Antibody variants against a putative redox protein from Alphaproteobacteria

The surface covered by this antibody Fv was formed by two helical stretches and nearby loops, where prolines, leucines and other nonpolar residues lay among charged side chains. It belonged to a putative redox protein from Alphaproteobacteria, annotated as a regulator of disulfide bond formation. Nothing was measured in a laboratory: every structure and outcome was computed.

Target sequence: MSDGDTLDLRGLKCPLPVLRLRKHLRDLASGAKIRIETTDPLAVIDIPHFCQEAGHPLISNEAVDGGHAFVIEKA

Starting design: VH: QVQLVQSGAEVKKPGSSVKVSCKASGGTFSFFYYHWVRQAPGQGLEWMGEIMTLDGSTDYNQRFKGRVTITADESTSTAYMELSSLRSEDTAVYYCARLYTYEGSSDSGIWGQGTLVTVSS VL: DIVMTQTPLSLSVTPGQPASISCRSSQSVEDDDGFIMLHWYLQKPGQSPQLLIYELSNRFSGVPDRFSGSGSGTDFTLKISRVEAEDVGVYYCMQRLYPPYTFGQGTKLEIK

Structure prediction before any mutation:
Amino acid sequence: MSDGDTLDLRGLKCPLPVLRLRKHLRDLASGAKIRIETTDPLAVIDIPHFCQEAGHPLISNEAVDGGHAFVIEKA
Amino acid sequence: QVQLVQSGAEVKKPGSSVKVSCKASGGTFSFFYYHWVRQAPGQGLEWMGEIMTLDGSTDYNQRFKGRVTITADESTSTAYMELSSLRSEDTAVYYCARLYTYEGSSDSGIWGQGTLVTVSS
Amino acid sequence: DIVMTQTPLSLSVTPGQPASISCRSSQSVEDDDGFIMLHWYLQKPGQSPQLLIYELSNRFSGVPDRFSGSGSGTDFTLKISRVEAEDVGVYYCMQRLYPPYTFGQGTKLEIK
Repeated sequence: MSDGDTLDLRGLKCPLPVLRLRKHLRDLASGAKIRIETTDPLAVIDIPHFCQEAGHPLISNEAVDGGHAFVIEKA
Repeated sequence: QVQLVQSGAEVKKPGSSVKVSCKASGGTFSFFYYHWVRQAPGQGLEWMGEIMTLDGSTDYNQRFKGRVTITADESTSTAYMELSSLRSEDTAVYYCARLYTYEGSSDSGIWGQGTLVTVSS
Repeated sequence: DIVMTQTPLSLSVTPGQPASISCRSSQSVEDDDGFIMLHWYLQKPGQSPQLLIYELSNRFSGVPDRFSGSGSGTDFTLKISRVEAEDVGVYYCMQRLYPPYTFGQGTKLEIK
């Protein structure tokens, strides 16, 4: 992935990870993918819920060192 | 509708401890930050700390210098705040709350009814 | 700690008239992407606080549209376009960007 395809959300607590993901998704073309990295324990609930409510496919959710990485597709 | 139901009023002597409970009733307990906020008589609101129920992690207001301990028990859907080495200045109403977190959730922004703790000799 | 300073501390308003409450933070409560973690609460007499406005300007569910929040930098304002009897209570601003989270001292709104 290029640096423009990854959004670093480590260290942020709810609601900021969702707020930032939502903002970044507005600027992406349909079909584009973004990878985010989080450390907030609540992100494993909030990110999937946001994706489902907003209609953006959640492509992956993987545990990484210190948190989780998600890949989301812009609908 | 979820409600946060707190334990009843307490009268304590200086130097003792108090443990206030906050039970999530009629809804989900898990997957929230639970905050503790106190209000001395005629005064404003003071944030004491929080707990994340998923991993039990806590964050405390250092003004309490380690006198506050916040815990959660998933099996009883109850959060607790314990304040030790009580002083007369700790006389206050203690609230538990799920402060606003994520947009639109009916389960956020909910406060318990408050617990009056009176510290007097 | 971020100090939140409200003015006025007390406000007496004729029903139907507007009210304005100021909140100033000792440092920015805006994150790196421009989200302002500034919230307003109302505590009606004898009740627990209730959320009115979240993230600067968003009304919480069930809050009438006569309430609005605005601001920038370190200066924030809650406005009530037409005060009603049910609006009596103490209004608090709160920052939730940096722990310890802090409240303003409160503004008591009364009807005259």

Numbering ran sequentially along each chain, without an antibody scheme. At the start, the light chain lay against the target's helix from Pro15 to Lys23. Heavy-chain CDR-H1 and CDR-H2 covered target Lys13 and the stretch from Asp40 to Ile45, while CDR-H3 reached both helices. Each design was compared with the baseline, meaning the best design up to that point.

1. The first design put valine in place of heavy-chain Asp55 and glutamine in place of heavy-chain Asp59, both in CDR-H2. Asp55 had rested against target Pro41, and Asp59 had formed a salt bridge with target Lys13. Predicted affinity decreased, and the start remained the baseline. The complex could not be modelled with confidence, so the new contacts were unknown. Losing a negative charge beside the lysine was a plausible cost, but the two mutations were not tested separately.

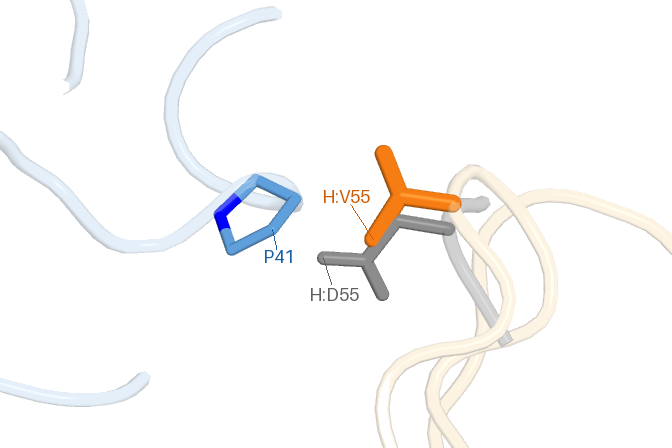
Valine (orange) in place of heavy-chain Asp55 (gray), with target Pro41 (blue). Dashes in these pictures mark polar contacts in a single prediction; a bond that most other predictions lack is treated as absent in the text.

2. Arginine went in place of heavy-chain Ser105, a CDR-H3 residue that had made no consistent contact with the target. The mutation was predicted to be advantageous and entered the baseline. Arg105 formed a salt bridge with target Asp46 and lay against target His49. Its long, positively charged side chain probably helped by reaching an acid that serine had left unpaired.

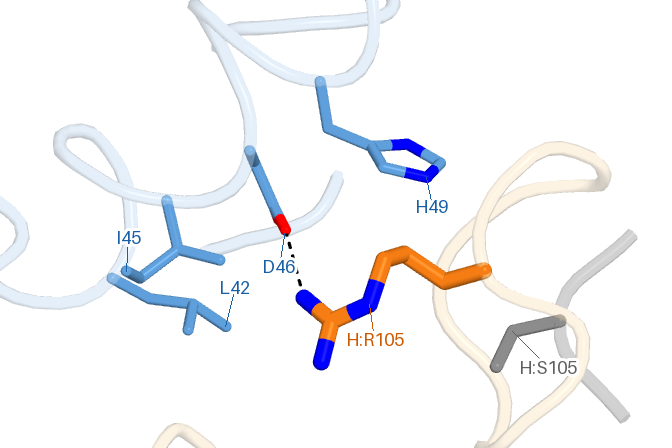
Arginine in place of heavy-chain Ser105, with target Leu42, Ile45, Asp46 and His49.

3. This design combined arginine in place of heavy-chain Tyr33 (CDR-H1) with glutamate in place of light-chain Pro99 (CDR-L3). The tyrosine had touched target Lys13, Asp40 and Leu42, with a hydrogen bond to Asp40, while the proline had no lasting contact. Predicted affinity increased, and both mutations were carried forward. Arg33 made a salt bridge with target Asp40, although it also lay against the like-charged Lys13. Glu99 paired with that lysine and may have eased the repulsion. The gain could be assigned only to the two mutations together.

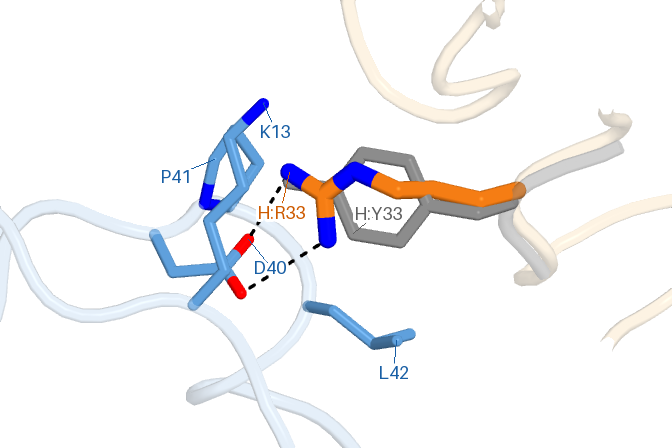
Arginine in place of heavy-chain Tyr33, with target Lys13, Asp40, Pro41 and Leu42.

4. In CDR-L3, phenylalanine was put in place of light-chain Tyr101, which had only grazed target Lys13. The mutation was predicted to be tolerated, but with no clear gain it was not kept. Phe101 had no persistent target contact, and elsewhere the backbone of heavy-chain Gly104 gained a hydrogen bond to target His49. The tyrosine hydroxyl apparently contributed little.

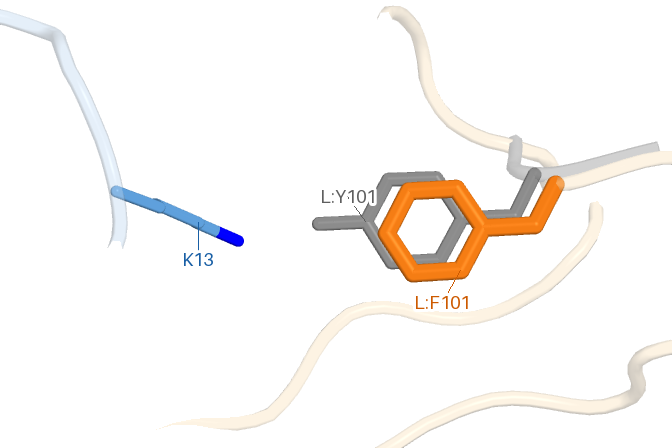
Phenylalanine in place of light-chain Tyr101, with target Lys13.

5. Tryptophan went in place of both heavy-chain Glu50 (CDR-H2) and light-chain Met37 (CDR-L1). The glutamate had formed a salt bridge with target Lys13, and the methionine had sat against target Pro15 and Leu16. This design was expected to be a far weaker binder and was set aside. No reliable arrangement of the complex emerged. The bulky rings may have crowded the interface, and a charge partner for the lysine was gone, but neither mutation could be blamed individually.

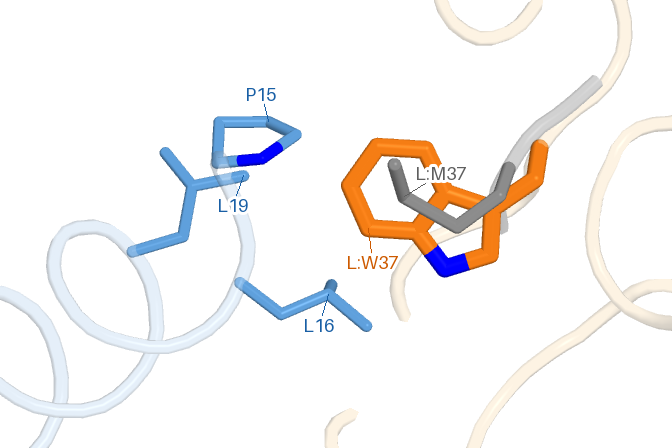
Tryptophan in place of light-chain Met37, with target Pro15, Leu16 and Leu19.

6. Isoleucine was tried in place of heavy-chain Arg105, the CDR-H3 salt-bridge partner of target Asp46. Predicted affinity was lower, so arginine stayed. Ile105 touched target Ile45, Asp46 and His49, and heavy-chain Tyr100 gained contact with target Pro15. Since both serine and isoleucine fell short of arginine, pairing with the acid seemed more valuable here than nonpolar packing.

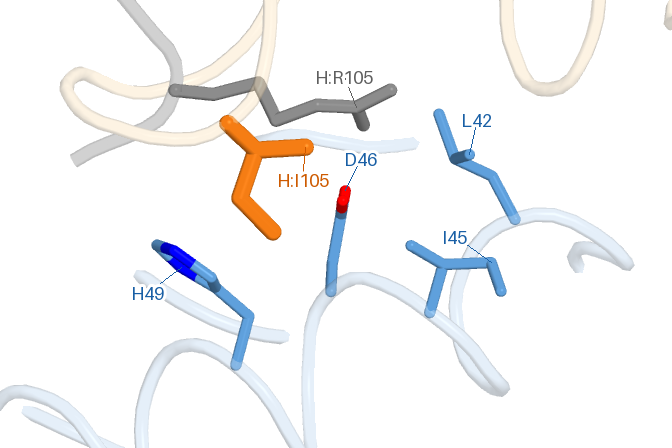
Isoleucine in place of heavy-chain Arg105, with target Leu42, Ile45, Asp46 and His49.

7. The next design had valine in place of light-chain Asp31, a CDR-L1 residue that had touched target Leu16 and formed a salt bridge with target Arg20. The mutation was predicted to be damaging and was dropped. Valine preserved the leucine contact, and heavy-chain Tyr102 newly met target Pro15, but the salt bridge disappeared. Its loss was the likely cost, as valine offered similar size without the charge.

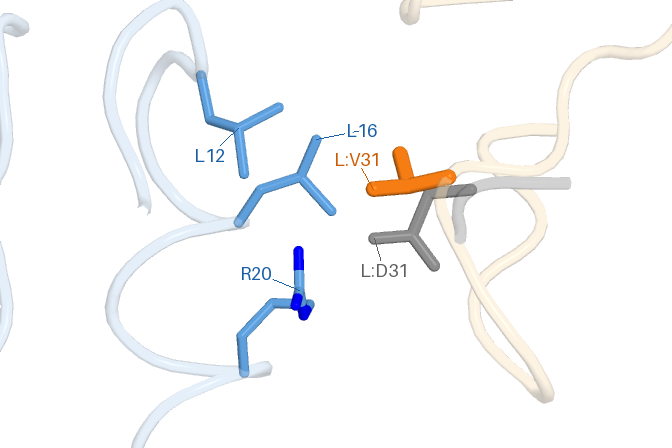
Valine in place of light-chain Asp31, with target Leu12, Leu16 and Arg20.

8. Aspartate went in place of light-chain Leu97 in CDR-L3, where the leucine had made only a glancing contact with target Leu16. Predicted affinity decreased, and the baseline stood. Asp97 found no stable partner on the target. In addition, light-chain Asp31 lost its packing against target Leu16, and light-chain Asp33 lost a hydrogen bond to target His24. The new charge may have disturbed the already acidic CDR-L1, which would explain how a residue with so little direct contact could matter.

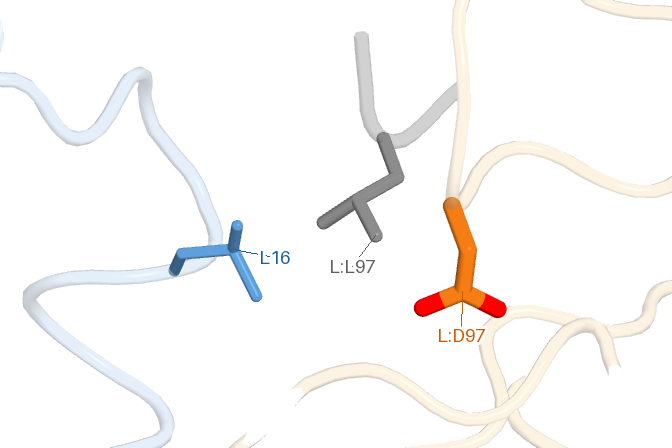
Aspartate in place of light-chain Leu97, with target Leu16.

9. Two heavy-chain mutations came together: tyrosine in place of Arg33, restoring the starting residue, and alanine in place of Glu103 in CDR-H3. Arg33 had paired with target Asp40 while lying against Lys13, and Glu103 had paired with target Arg22. The result was expected to be a weaker binder, and neither mutation was kept. Tyr33 hydrogen-bonded to target Asp40 and touched Leu42, whereas Ala103 made no regular contact. The loss of the salt bridges probably explained the decline, though the share due to each was unresolved.

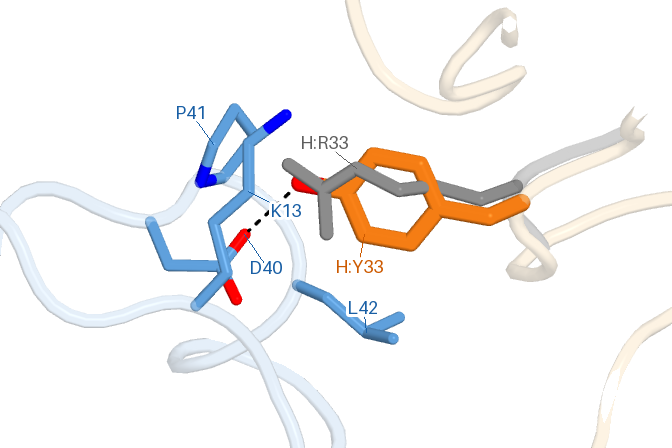
Tyrosine in place of heavy-chain Arg33, with target Lys13, Asp40, Pro41 and Leu42.

10. Aspartate was put in place of light-chain Glu99, shortening the CDR-L3 side chain that had formed a salt bridge with target Lys13. Predicted affinity was about the same, and the baseline retained glutamate. Asp99 made the same salt bridge, suggesting that the flexible lysine could accommodate an acid of either length.

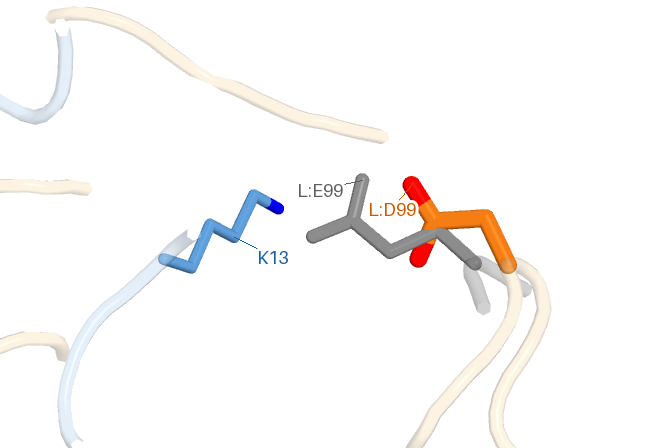
Aspartate in place of light-chain Glu99, with target Lys13.

11. In CDR-L1, glutamate went in place of light-chain Asp32, which had just brushed target Arg20. This mutation was predicted to be tolerated, leaving the baseline as it was. Glu32 made equally slight contact with the arginine. The position seemed too peripheral for the extra length to be useful.

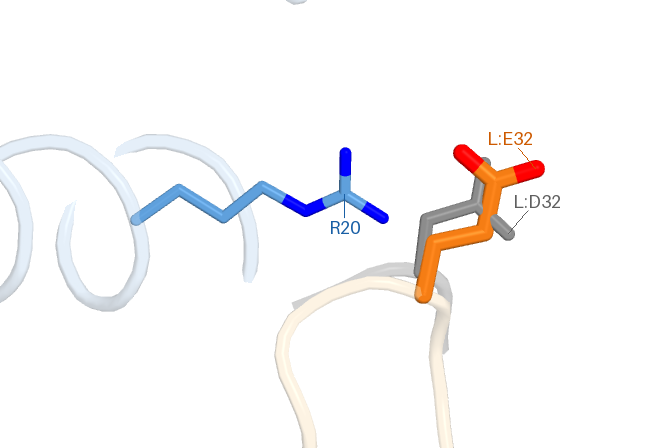
Glutamate in place of light-chain Asp32, with target Arg20.

12. Alanine was tried in place of heavy-chain Thr101, a CDR-H3 residue in marginal contact with target Pro15. There was little change in predicted affinity, and threonine was retained. Ala101 lightly touched target Cys14 and Pro15. Heavy-chain Tyr102 gained contact with that proline, while heavy-chain Leu54 left target Pro41 and heavy-chain Glu103 lost its salt bridge with target Arg22. Either these shifts balanced out or the lost contacts mattered little.

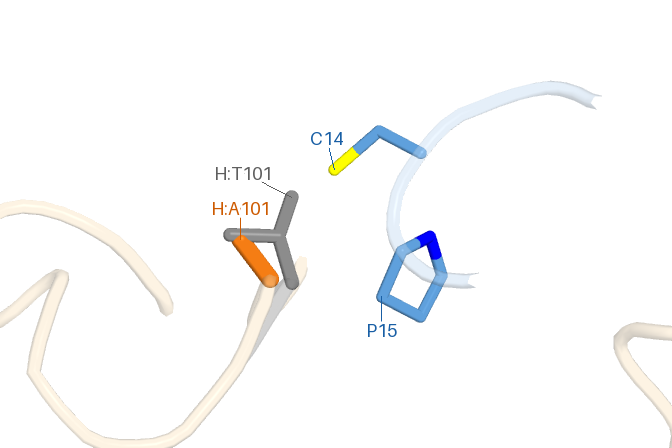
Alanine in place of heavy-chain Thr101, with target Cys14 and Pro15.

13. Glutamine went in place of heavy-chain Arg33, which had formed a salt bridge with target Asp40 while sitting against the positive Lys13. Predicted affinity was far lower, and the mutation was discarded. Gln33 held no consistent target contact, although the backbone of heavy-chain Gly104 gained a hydrogen bond to target His49. This single mutation suggested that arginine's reach and its pairing with the aspartate outweighed any repulsion from the lysine.

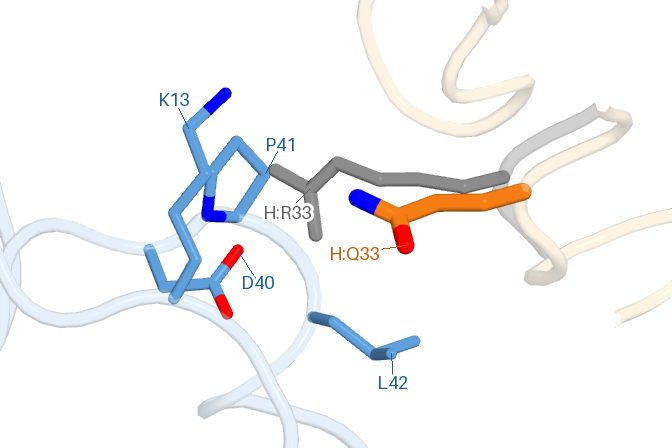
Glutamine in place of heavy-chain Arg33, with target Lys13, Asp40, Pro41 and Leu42.

14. In CDR-H2, valine was put in place of heavy-chain Met52, which had rested on target Pro41 and Leu42. The design was expected to be a stronger binder and became the baseline. Val52 covered the same residues. Heavy-chain Arg33 now also touched target Leu42, and the backbone of heavy-chain Gly104 hydrogen-bonded to target His49. Meanwhile, heavy-chain Leu54 and Tyr102 lost contact with target Pro41 and Asp46, respectively. The smaller, less flexible valine may have let its neighbours settle better, but the contacts alone did not clearly explain the gain.

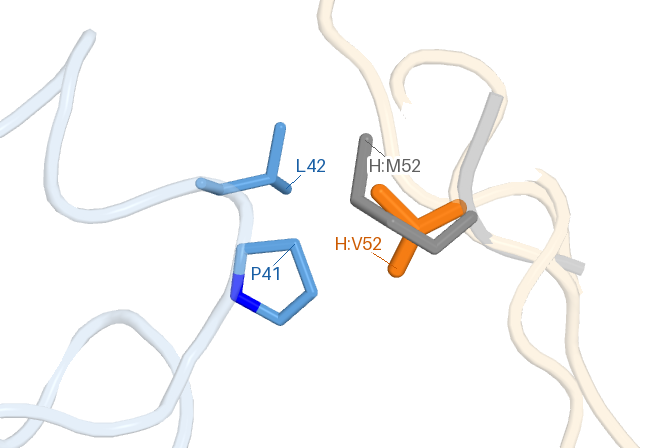
Valine in place of heavy-chain Met52, with target Pro41 and Leu42.

15. Glycine went in place of heavy-chain Arg33, which in this baseline had lain against target Lys13 and Leu42 and paired with Asp40. The mutation was predicted to be severely damaging and was not adopted. Gly33 scarcely reached target Leu42. Elsewhere, heavy-chain Glu50 and Glu103 lost their salt bridges with target Lys13 and Arg22, and heavy-chain Gly104 lost its hydrogen bond to target His49. New contacts from heavy-chain Leu54 to target Val44 and Ile45, and from heavy-chain Tyr102 to target Asp46, did not compensate. Removing the side chain appeared to unsettle the interface well beyond one position.

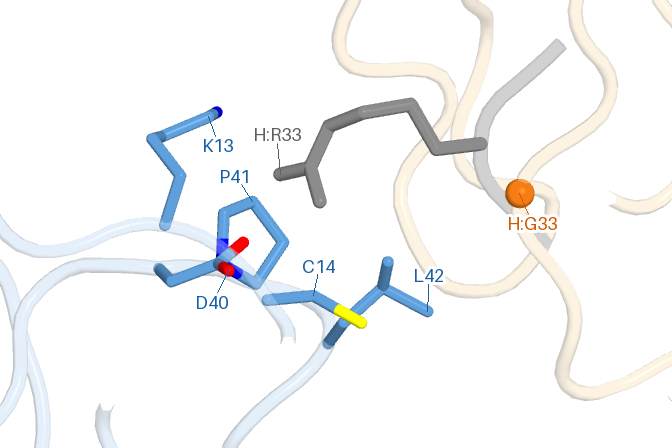
Glycine in place of heavy-chain Arg33, with target Lys13, Cys14, Asp40, Pro41 and Leu42.

Design 14 was the best overall, with a confidently modelled interface and a predicted affinity far higher than that of the start. Its heavy chain carried arginine in place of Tyr33, valine in place of Met52 and arginine in place of Ser105, and its light chain carried glutamate in place of Pro99.

Final design: VH: QVQLVQSGAEVKKPGSSVKVSCKASGGTFSFFRYHWVRQAPGQGLEWMGEIVTLDGSTDYNQRFKGRVTITADESTSTAYMELSSLRSEDTAVYYCARLYTYEGRSDSGIWGQGTLVTVSS VL: DIVMTQTPLSLSVTPGQPASISCRSSQSVEDDDGFIMLHWYLQKPGQSPQLLIYELSNRFSGVPDRFSGSGSGTDFTLKISRVEAEDVGVYYCMQRLYEPYTFGQGTKLEIK

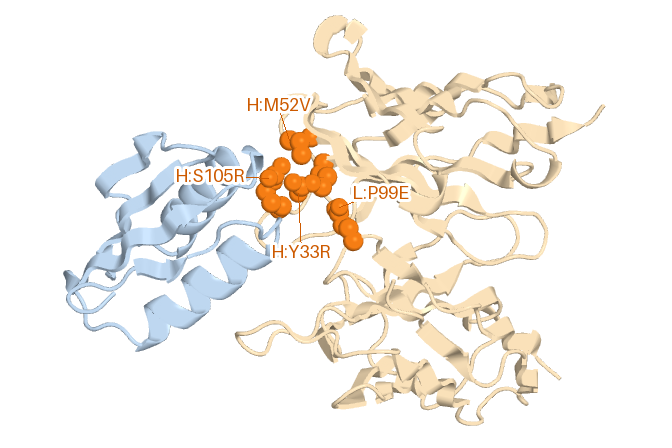
The whole final complex, with the target in pale blue, the binder in pale orange and the side chains that differ from the start as orange spheres.

Against this target, the predictions favored complementary charges around modest nonpolar contacts. The clearest preference was for arginine at heavy-chain position 33, facing target Asp40. Single mutations also supported arginine at heavy-chain position 105, facing target Asp46, and aspartate at light-chain position 31, facing target Arg20. Target Lys13 was met by acids at heavy-chain positions 50 and 59 and light-chain position 99, where either glutamate or aspartate served, although the need for each charge was never isolated.

For the nonpolar patches, the predictions preferred compact valine to methionine at heavy-chain position 52, over target Pro41 and Leu42. Light-chain Phe35 and Met37 covered the patch around target Leu16, though neither was varied alone. The predictions argued against neutral replacements for heavy-chain Arg33 and Arg105 or light-chain Asp31, against aspartate at light-chain position 97, and against introducing tryptophans together at heavy-chain position 50 and light-chain position 37.